Engineer: The target is an anti-sigma factor from Streptomyces.

Target sequence: MSNETPTGTDNTLKTVIHVEDVEPHEVAPGILRRKLPATSYARGWLIDFAAGTEWPEIDEHDTEERYFVISGEVIDGGERHGPGTYVIFAPGSKHRPRTETGARMLGISLMDA

Starting binder sequence: MGISRRQEREVERYMANVEGLYRAAEADGDEELIALLERYEASEGDADLAALWIVQRYRRRHA

A model of the two together, with the target as the first chain:
Amino acid sequence: MSNETPTGTDNTLKTVIHVEDVEPHEVAPGILRRKLPATSYARGWLIDFAAGTEWPEIDEHDTEERYFVISGEVIDGGERHGPGTYVIFAPGSKHRPRTETGARMLGISLMDA
Amino acid sequence: MGISRRQEREVERYMANVEGLYRAAEADGDEELIALLERYEASEGDADLAALWIVQRYRRRHA
């Protein structure tokens, strides 16, 4: 099996962060997003939803996207996802998550070529 | 809630002419797109997401 040669040099073997050290940005009233370290394979992000909030636009997934509910409850597609719920969205999927309780989710978006 | 490389390239292409996007939104009477453009130009919050939302809304109307 040939080694994949990345565009540019990526010699980082391990990256460690604590999410509380990442500066959040408010993307809508009561919704904070943190961009987590990324690689050429995937990008990470963390969302904090205040109680009673909804993602402000239809979220369209160009690539596979996953999230894991860390705390609270995410309402998505009419389903309630509590802590420990792991969700995988195929490319072409759409959703508009919301919460009544508040929630925190960790996400990963796979990167396209 | 992420942004792909294809989406980034597309966003860069469309956002190179923000004035053109405004003119299209005004011609279409698309008040929500105008509001997104105004938010983007005010540089509030995550600019990458704001730009993506503009492009996605524009594409839905003009696809």
């Amino acid at each position: 099996m040939s080694n994949e040669t990345p565009t540019g040099t990526d010699n980082t073997l391990k990256t460690v962060i604590h999410v509380e050290d990442v500066e959040p940005h408010e993307v809508a009233p009561g919704i904070l997003r943190r961009k987590l370290p990324a690689t050429s394979y995937a990008r990470g992000w963390l969302i904090d939803f205040a109680a009673g909030t909804e993602w402000p636009e239809i979220d369209e997934h160009d690539t596979e996207e996953r999230y894991f509910v860390i705390s609270g409850e995410v309402i998505d597609g009419g389903e309630r996802h509590g802590p420990g719920t792991y969700v995988i969205f195929a490319p072409g999927s759409k959703h508009r998550p919301r919460t009544e309780t508040g929630a925190r989710m960790l996400g990963i978006s796979l990167m396209d070529a | 809630m992420g942004i792909s490389r294809r989406q980034e390239r597309e966003v860069e292409r469309y956002m190179a002419n923000v004035e053109g996007l405004y003119r299209a939104a005004e011609a279409d009477g698309d008040e929500e797109l105008i509001a997104l453009l105004e938010r983007y130009e005010a540089s509030e919050g995550d600019a990458d997401l704001a730009a993506l939302w503009i492009v996605q809304r524009y594409r839905r109307r003009h696809a």

All structures and outcomes here are computed, not measured.

The first trial gives the binder methionine in place of Ile3, isoleucine in place of Leu36 and proline in place of Gly45. What happens?

Analyst: It is predicted to bind worse than its parent, the starting design. Met3 keeps the backbone hydrogen bond to the target's Arg43, Ile36 still only grazes target Glu57, and Pro45 now rests against target His25. The binder's Met1 loses touch with target Phe49, but no single change can be blamed. The parent stays.

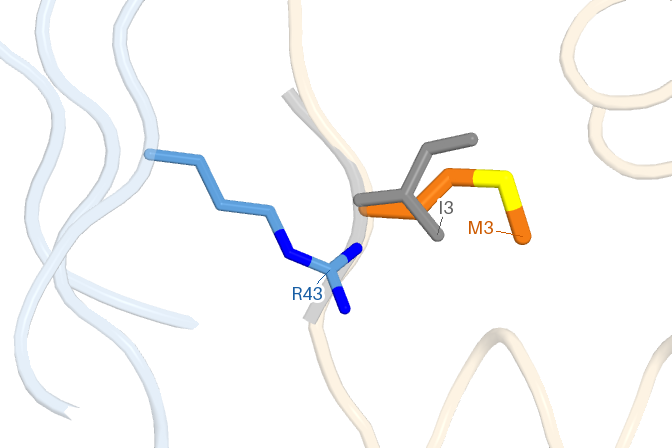
Methionine in place of Ile3 by target Arg43, with the old side chain gray, the new one orange and target residues blue. Only one of the repeated predictions is pictured each time, with dashes for its possible hydrogen bonds; the description keeps to bonds found in a majority of the models.

Engineer: What about phenylalanine in place of Leu36?

Analyst: The predicted effect is neutral, so the parent stays. The ring lies against the target's Glu26, Ala28 and Pro29, and the pose shifts. New salt bridges form, but the binder's Met1 and Gly2 give up backbone hydrogen bonds, so gains and losses may cancel.

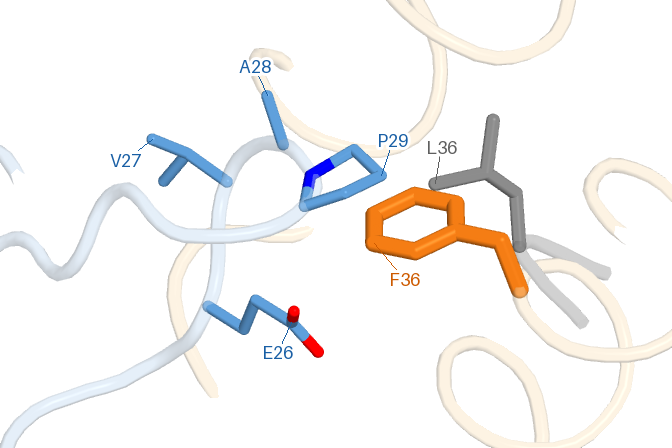
Phenylalanine in place of Leu36 by target Glu26, Val27, Ala28 and Pro29, with the old binder overlaid on the new pose.

Engineer: And valine in place of Leu36?

Analyst: Predicted binding is about the same, and the parent is kept. Leucine hardly reaches the target, and the shorter valine makes no lasting contact. With both larger and smaller side chains tolerated, this position appears to contribute little.

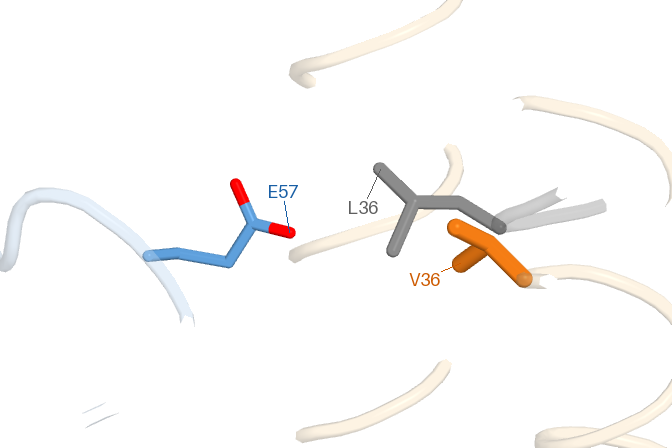
Valine in place of Leu36, shown with target Glu57.

Engineer: Next come glutamate in place of Gln7, glycine in place of Glu44 and arginine in place of Trp53.

Analyst: That is a large predicted loss, and it is discarded. No reliable bound arrangement emerges, so there are no new contacts to read. In the parent, Gln7 touches target Asp62, Glu44 has no steady partner, and Trp53 covers the target's Val27, Trp55, Pro56 and Glu57. A flexible, charged arginine may suit that largely nonpolar patch poorly, though the trial doesn't isolate it.

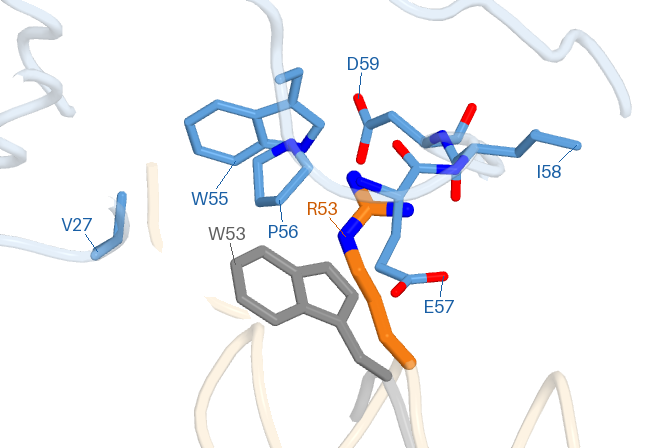
Arginine in place of Trp53, overlaid on the parent's pose, with target Val27 and Trp55 through Asp59.

Engineer: How about arginine in place of Gln7, isoleucine in place of Leu49 and glutamate in place of Trp53?

Analyst: These are predicted to destabilize the complex severely, leaving its geometry uncertain, so the parent stands. Leu49 normally nestles against the target's Val27, Arg33 and Trp55, next to Trp53. Reshaping one and putting a charge on the other could disrupt their shared patch, but the change at position 7 may also contribute.

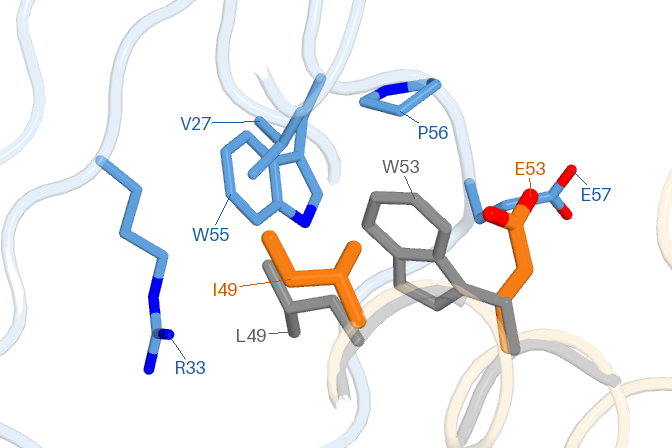
Isoleucine in place of Leu49 and glutamate in place of Trp53, overlaid on the parent's pose, with target Val27, Arg33, Trp55, Pro56 and Glu57.

Engineer: What does phenylalanine in place of Trp53 do?

Analyst: The predicted effect is positive, and this becomes the parent. Phenylalanine meets the same target residues as tryptophan: Val27, Trp55, Pro56 and Glu57. The binder's Gln7 also gains a hydrogen bond to the backbone of target Glu60. Perhaps the smaller ring fills the patch while letting the binder settle more comfortably.

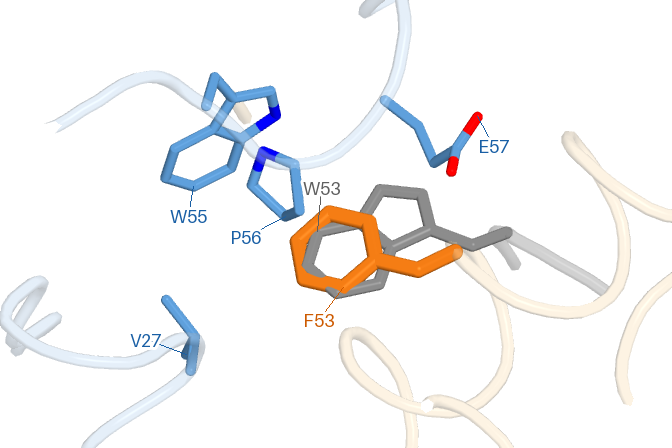
Phenylalanine in place of Trp53 by target Val27, Trp55, Pro56 and Glu57.

Engineer: Now take alanine in place of Ile3, isoleucine in place of Leu36 and arginine in place of Glu44.

Analyst: The variant is predicted to bind far worse and is dropped. It cannot be placed on the target with confidence. In the parent, positions 36 and 44 are marginal to the interface, and Ile3 bonds to target Arg43 through its backbone, which alanine could also do. Those contacts don't explain the result.

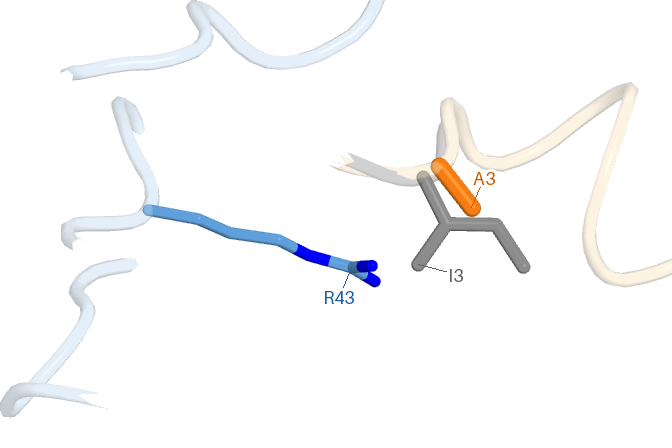
Alanine in place of Ile3, shown with target Arg43.

Engineer: What about glutamate in place of Gln7, aspartate in place of Ala47 and arginine in place of Gln56?

Analyst: Together they bring a predicted gain, and all are carried forward. Gln56 only skimmed the target, whereas the longer Arg56 donates a hydrogen bond to the backbone of target Glu60. Asp47 meets target His25, where alanine had no steady contact, and the binder's Asp46 now hydrogen-bonds to that histidine. Glu7 loses glutamine's bond to Glu60 and sits against the like-charged target Asp62. The credit can't be divided.

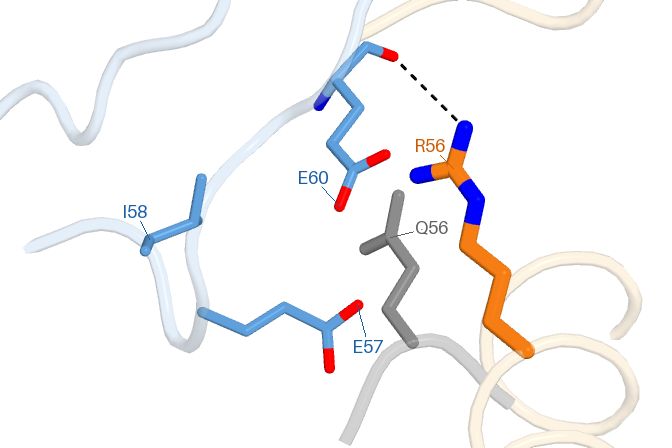
Arginine in place of Gln56 by target Glu57, Ile58 and Glu60.

Engineer: Next are lysine in place of Gly2, tyrosine in place of Arg39 and lysine in place of Arg56.

Analyst: The predicted effect is strongly negative, with no dependable pose, and the parent remains. Each original residue makes a hydrogen bond to the target: Gly2 through its own backbone to Glu65, Arg39 to the backbone of Val27, and Arg56 to that of Glu60. Lysine might not fit where glycine sits, but any of these changes could be responsible.

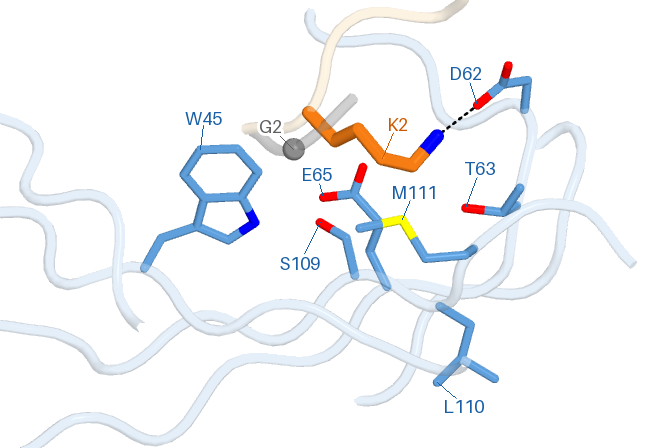
Lysine in place of Gly2 by target Trp45, Asp62, Thr63, Glu65, Ser109, Leu110 and Met111.

Engineer: And isoleucine in place of Arg5?

Analyst: It is predicted to destabilize the complex, so arginine stays. Both side chains lean on the target's Met111, but arginine also hydrogen-bonds to the backbone of target Ser40 and Asp112. Isoleucine's side chain has no donor, and the binder's Arg6 loses its backbone bond to Asp112 too. Nonpolar contact alone seems insufficient here.

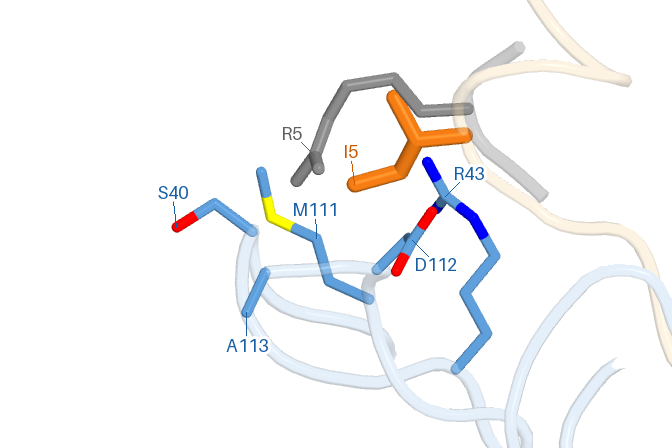
Isoleucine in place of Arg5 by target Ser40, Arg43, Met111, Asp112 and Ala113.

Engineer: What happens with lysine in place of Glu7, arginine in place of Asp46 and phenylalanine in place of Asp47?

Analyst: There is a predicted loss, and the parent is retained. Lys7 looks attractive, forming a salt bridge with target Asp59 and a hydrogen bond to the backbone of target Glu60. But Arg46 forfeits aspartate's salt bridge with target Lys35 and hydrogen bond to target His25, and Phe47 loses contact with that histidine. Losing the acidic loop's contacts may outweigh what lysine adds.

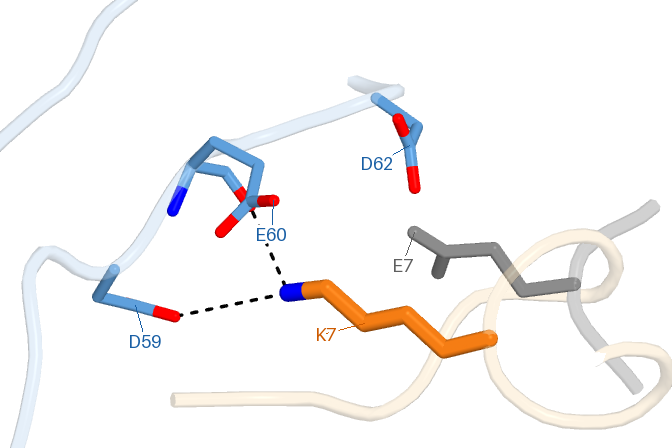
Lysine in place of Glu7 by target Asp59, Glu60 and Asp62.

Engineer: Then glutamine in place of Glu7, glycine in place of Asp46 and leucine in place of Phe53?

Analyst: This is predicted to bind much worse, with no trustworthy placement, and is set aside. An earlier parent had Gln7, so suspicion falls more on the other changes. Glycine has no carboxylate for the target's His25 and Lys35, and leucine offers no flat ring to the patch around target Val27. Their effects can't be separated.

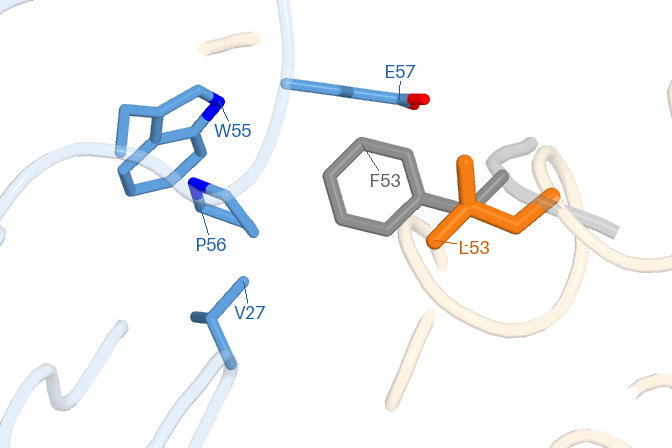
Leucine in place of Phe53 by target Val27, Trp55, Pro56 and Glu57.

Engineer: How does tyrosine in place of Leu49 fare?

Analyst: The predicted effect is negative, and leucine is kept. Tyrosine still meets the target's Arg33 and Trp55 and adds a hydrogen bond to Asp59, but it loses Val27. The binder's Arg5 also loses its bonds to target Asp112. The bulkier ring may unsettle the fit more than its hydroxyl repays.

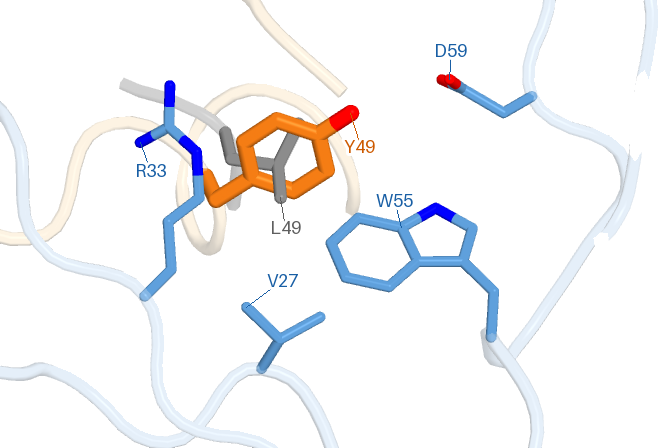
Tyrosine in place of Leu49 by target Val27, Arg33, Trp55 and Asp59.

Engineer: What about glutamine in place of Met1?

Analyst: That variant is predicted to bind worse, so methionine stays. Met1 lies in a nonpolar pocket formed by the target's Trp45, Ile47, Trp55, Pro97 and Met105. Of those, glutamine keeps only Trp55. It hydrogen-bonds to target Asp59, but the backbone bonds to target Asp59 and Glu65 go. Although similar in length, a polar amide seems a poor substitute for the greasy thioether.

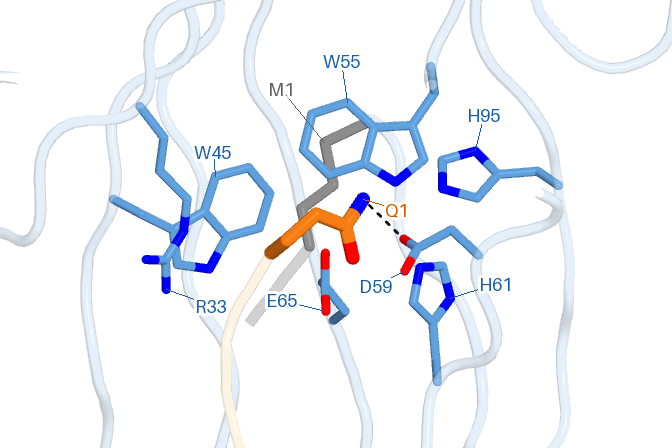
Glutamine in place of Met1 by target Arg33, Trp45, Trp55, Asp59, His61, Glu65 and His95.

Engineer: And histidine in place of Phe53?

Analyst: Predicted binding is essentially unchanged, and the parent stays. Histidine gives up contact with the target's Val27, Trp55 and Pro56, but still touches Glu57 and now hydrogen-bonds to it. The polar bond may compensate for the lost nonpolar contact.

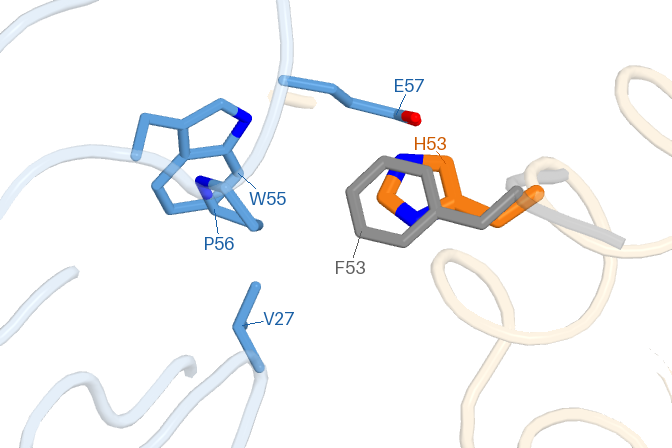
Histidine in place of Phe53 by target Val27, Trp55, Pro56 and Glu57.

Engineer: Next is leucine in place of Glu7.

Analyst: It brings a large predicted loss and is not kept. Leucine still touches target Asp62 and removes the like-charge pairing, while the binder's Ser4 loses its snug contact with that aspartate. This hardly explains so large an effect. Possibly a hydrophobic side chain is ill suited to such charged surroundings.

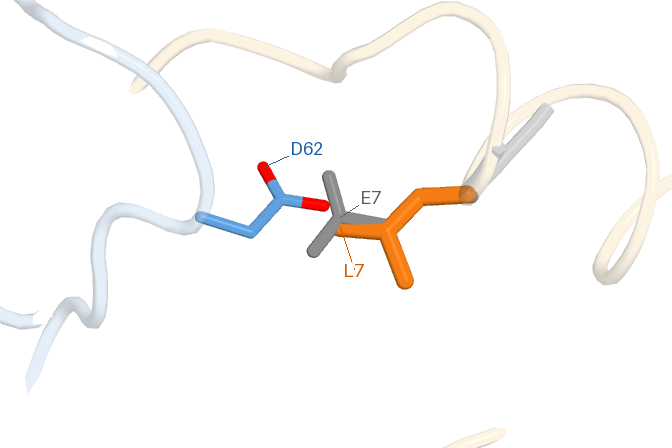
Leucine in place of Glu7 by target Asp62.

Engineer: What does leucine in place of Ile3 do?

Analyst: It is predicted to stabilize the complex and joins the parent. The backbone bond to target Arg43 persists, while the neighbors rearrange. The binder's Gly2 switches from target Glu65 to Ser109, and its Arg5 trades hydrogen bonds with target Asp112 for a backbone pairing with Met111. Leucine branches farther from the backbone, which may ease this segment's fit, though the contacts don't settle it.

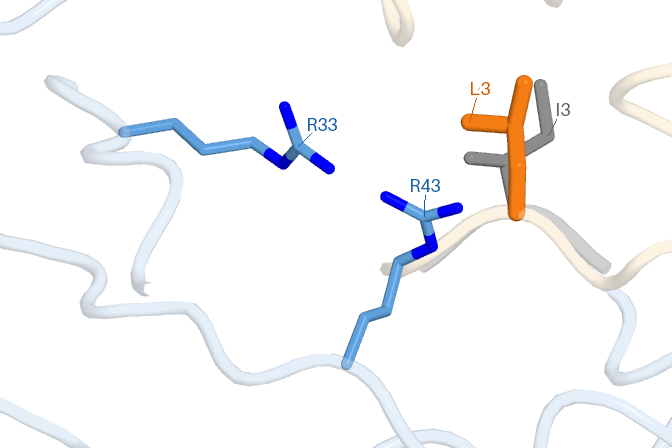
Leucine in place of Ile3 by target Arg33 and Arg43.

Engineer: And arginine in place of Ser4?

Analyst: The predicted effect is sharply negative, so serine stays. Arginine gains a salt bridge with target Glu60 but loses serine's hydrogen bond to target Asp62. The binder's Gly2 and Arg5 also lose their bonds to the target's Ser109, Ser40 and Met111. The long side chain probably displaces a closely fitted segment.

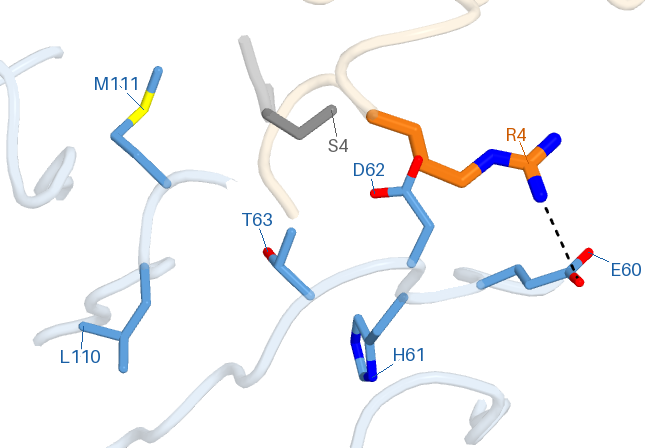
Arginine in place of Ser4 by target Glu60, His61, Asp62, Thr63, Leu110 and Met111.

Engineer: What about tryptophan in place of Phe53?

Analyst: It is predicted to bind worse, and phenylalanine remains. Tryptophan adds contact with target Trp55 and a hydrogen bond to target Glu57, but the binder's Leu49 loses target Val27. As in the earlier comparison, the smaller ring is favored, perhaps because it leaves its neighbor room.

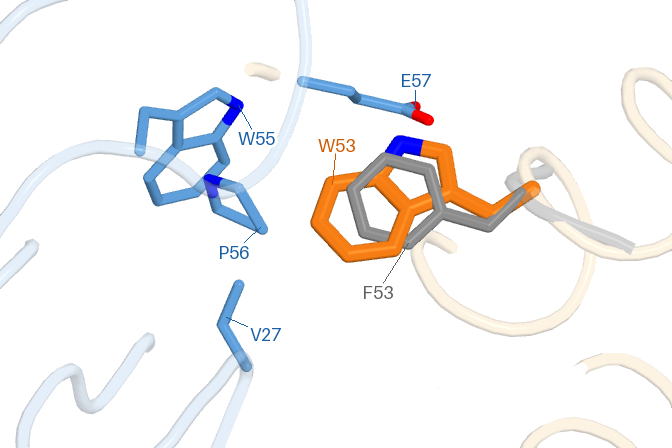
Tryptophan in place of Phe53 by target Val27, Trp55, Pro56 and Glu57.

Engineer: Which design is best overall?

Analyst: The current parent, which is predicted to bind far better than the start and has a confidently modelled interface. It carries leucine in place of Ile3, glutamate in place of Gln7, aspartate in place of Ala47, phenylalanine in place of Trp53 and arginine in place of Gln56.

Final sequence: MGLSRREEREVERYMANVEGLYRAAEADGDEELIALLERYEASEGDDDLAALFIVRRYRRRHA

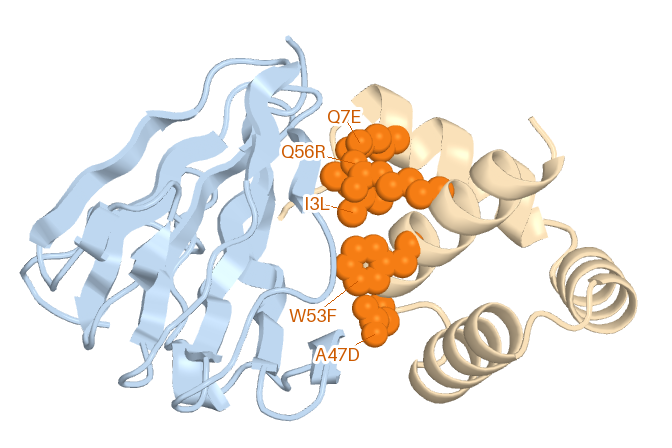
The final complex, with the target pale blue, the binder pale orange and side chains that differ from the start as orange spheres.

Engineer: So what does this target want from a binder?

Analyst: The predictions favor a closely fitted N-terminus, with Met1 in the nonpolar pocket, Gly2 and Leu3 bonding through their backbones, a small Ser4 bonding to target Asp62, and Arg5 reaching target Ser40 and Asp112. Binder Arg6 and Glu8 add salt bridges to target Asp62 and Arg43.

They also favor Leu49 and a modest ring at position 53, phenylalanine or histidine, by the patch around target Val27. The binder's acidic Asp46, Asp47 and Asp48 complement the target's His25, Arg33, Lys35 and Arg43, and binder Arg56 reaches the backbone of target Glu60, though none of these was changed alone. Position 36 appears tolerant.

The predictions argue against glutamine at position 1, arginine at 4, hydrophobic replacements at 5 and 7, tyrosine at 49 and tryptophan at 53. A new salt bridge or hydrogen bond tends not to pay when it costs the existing fit.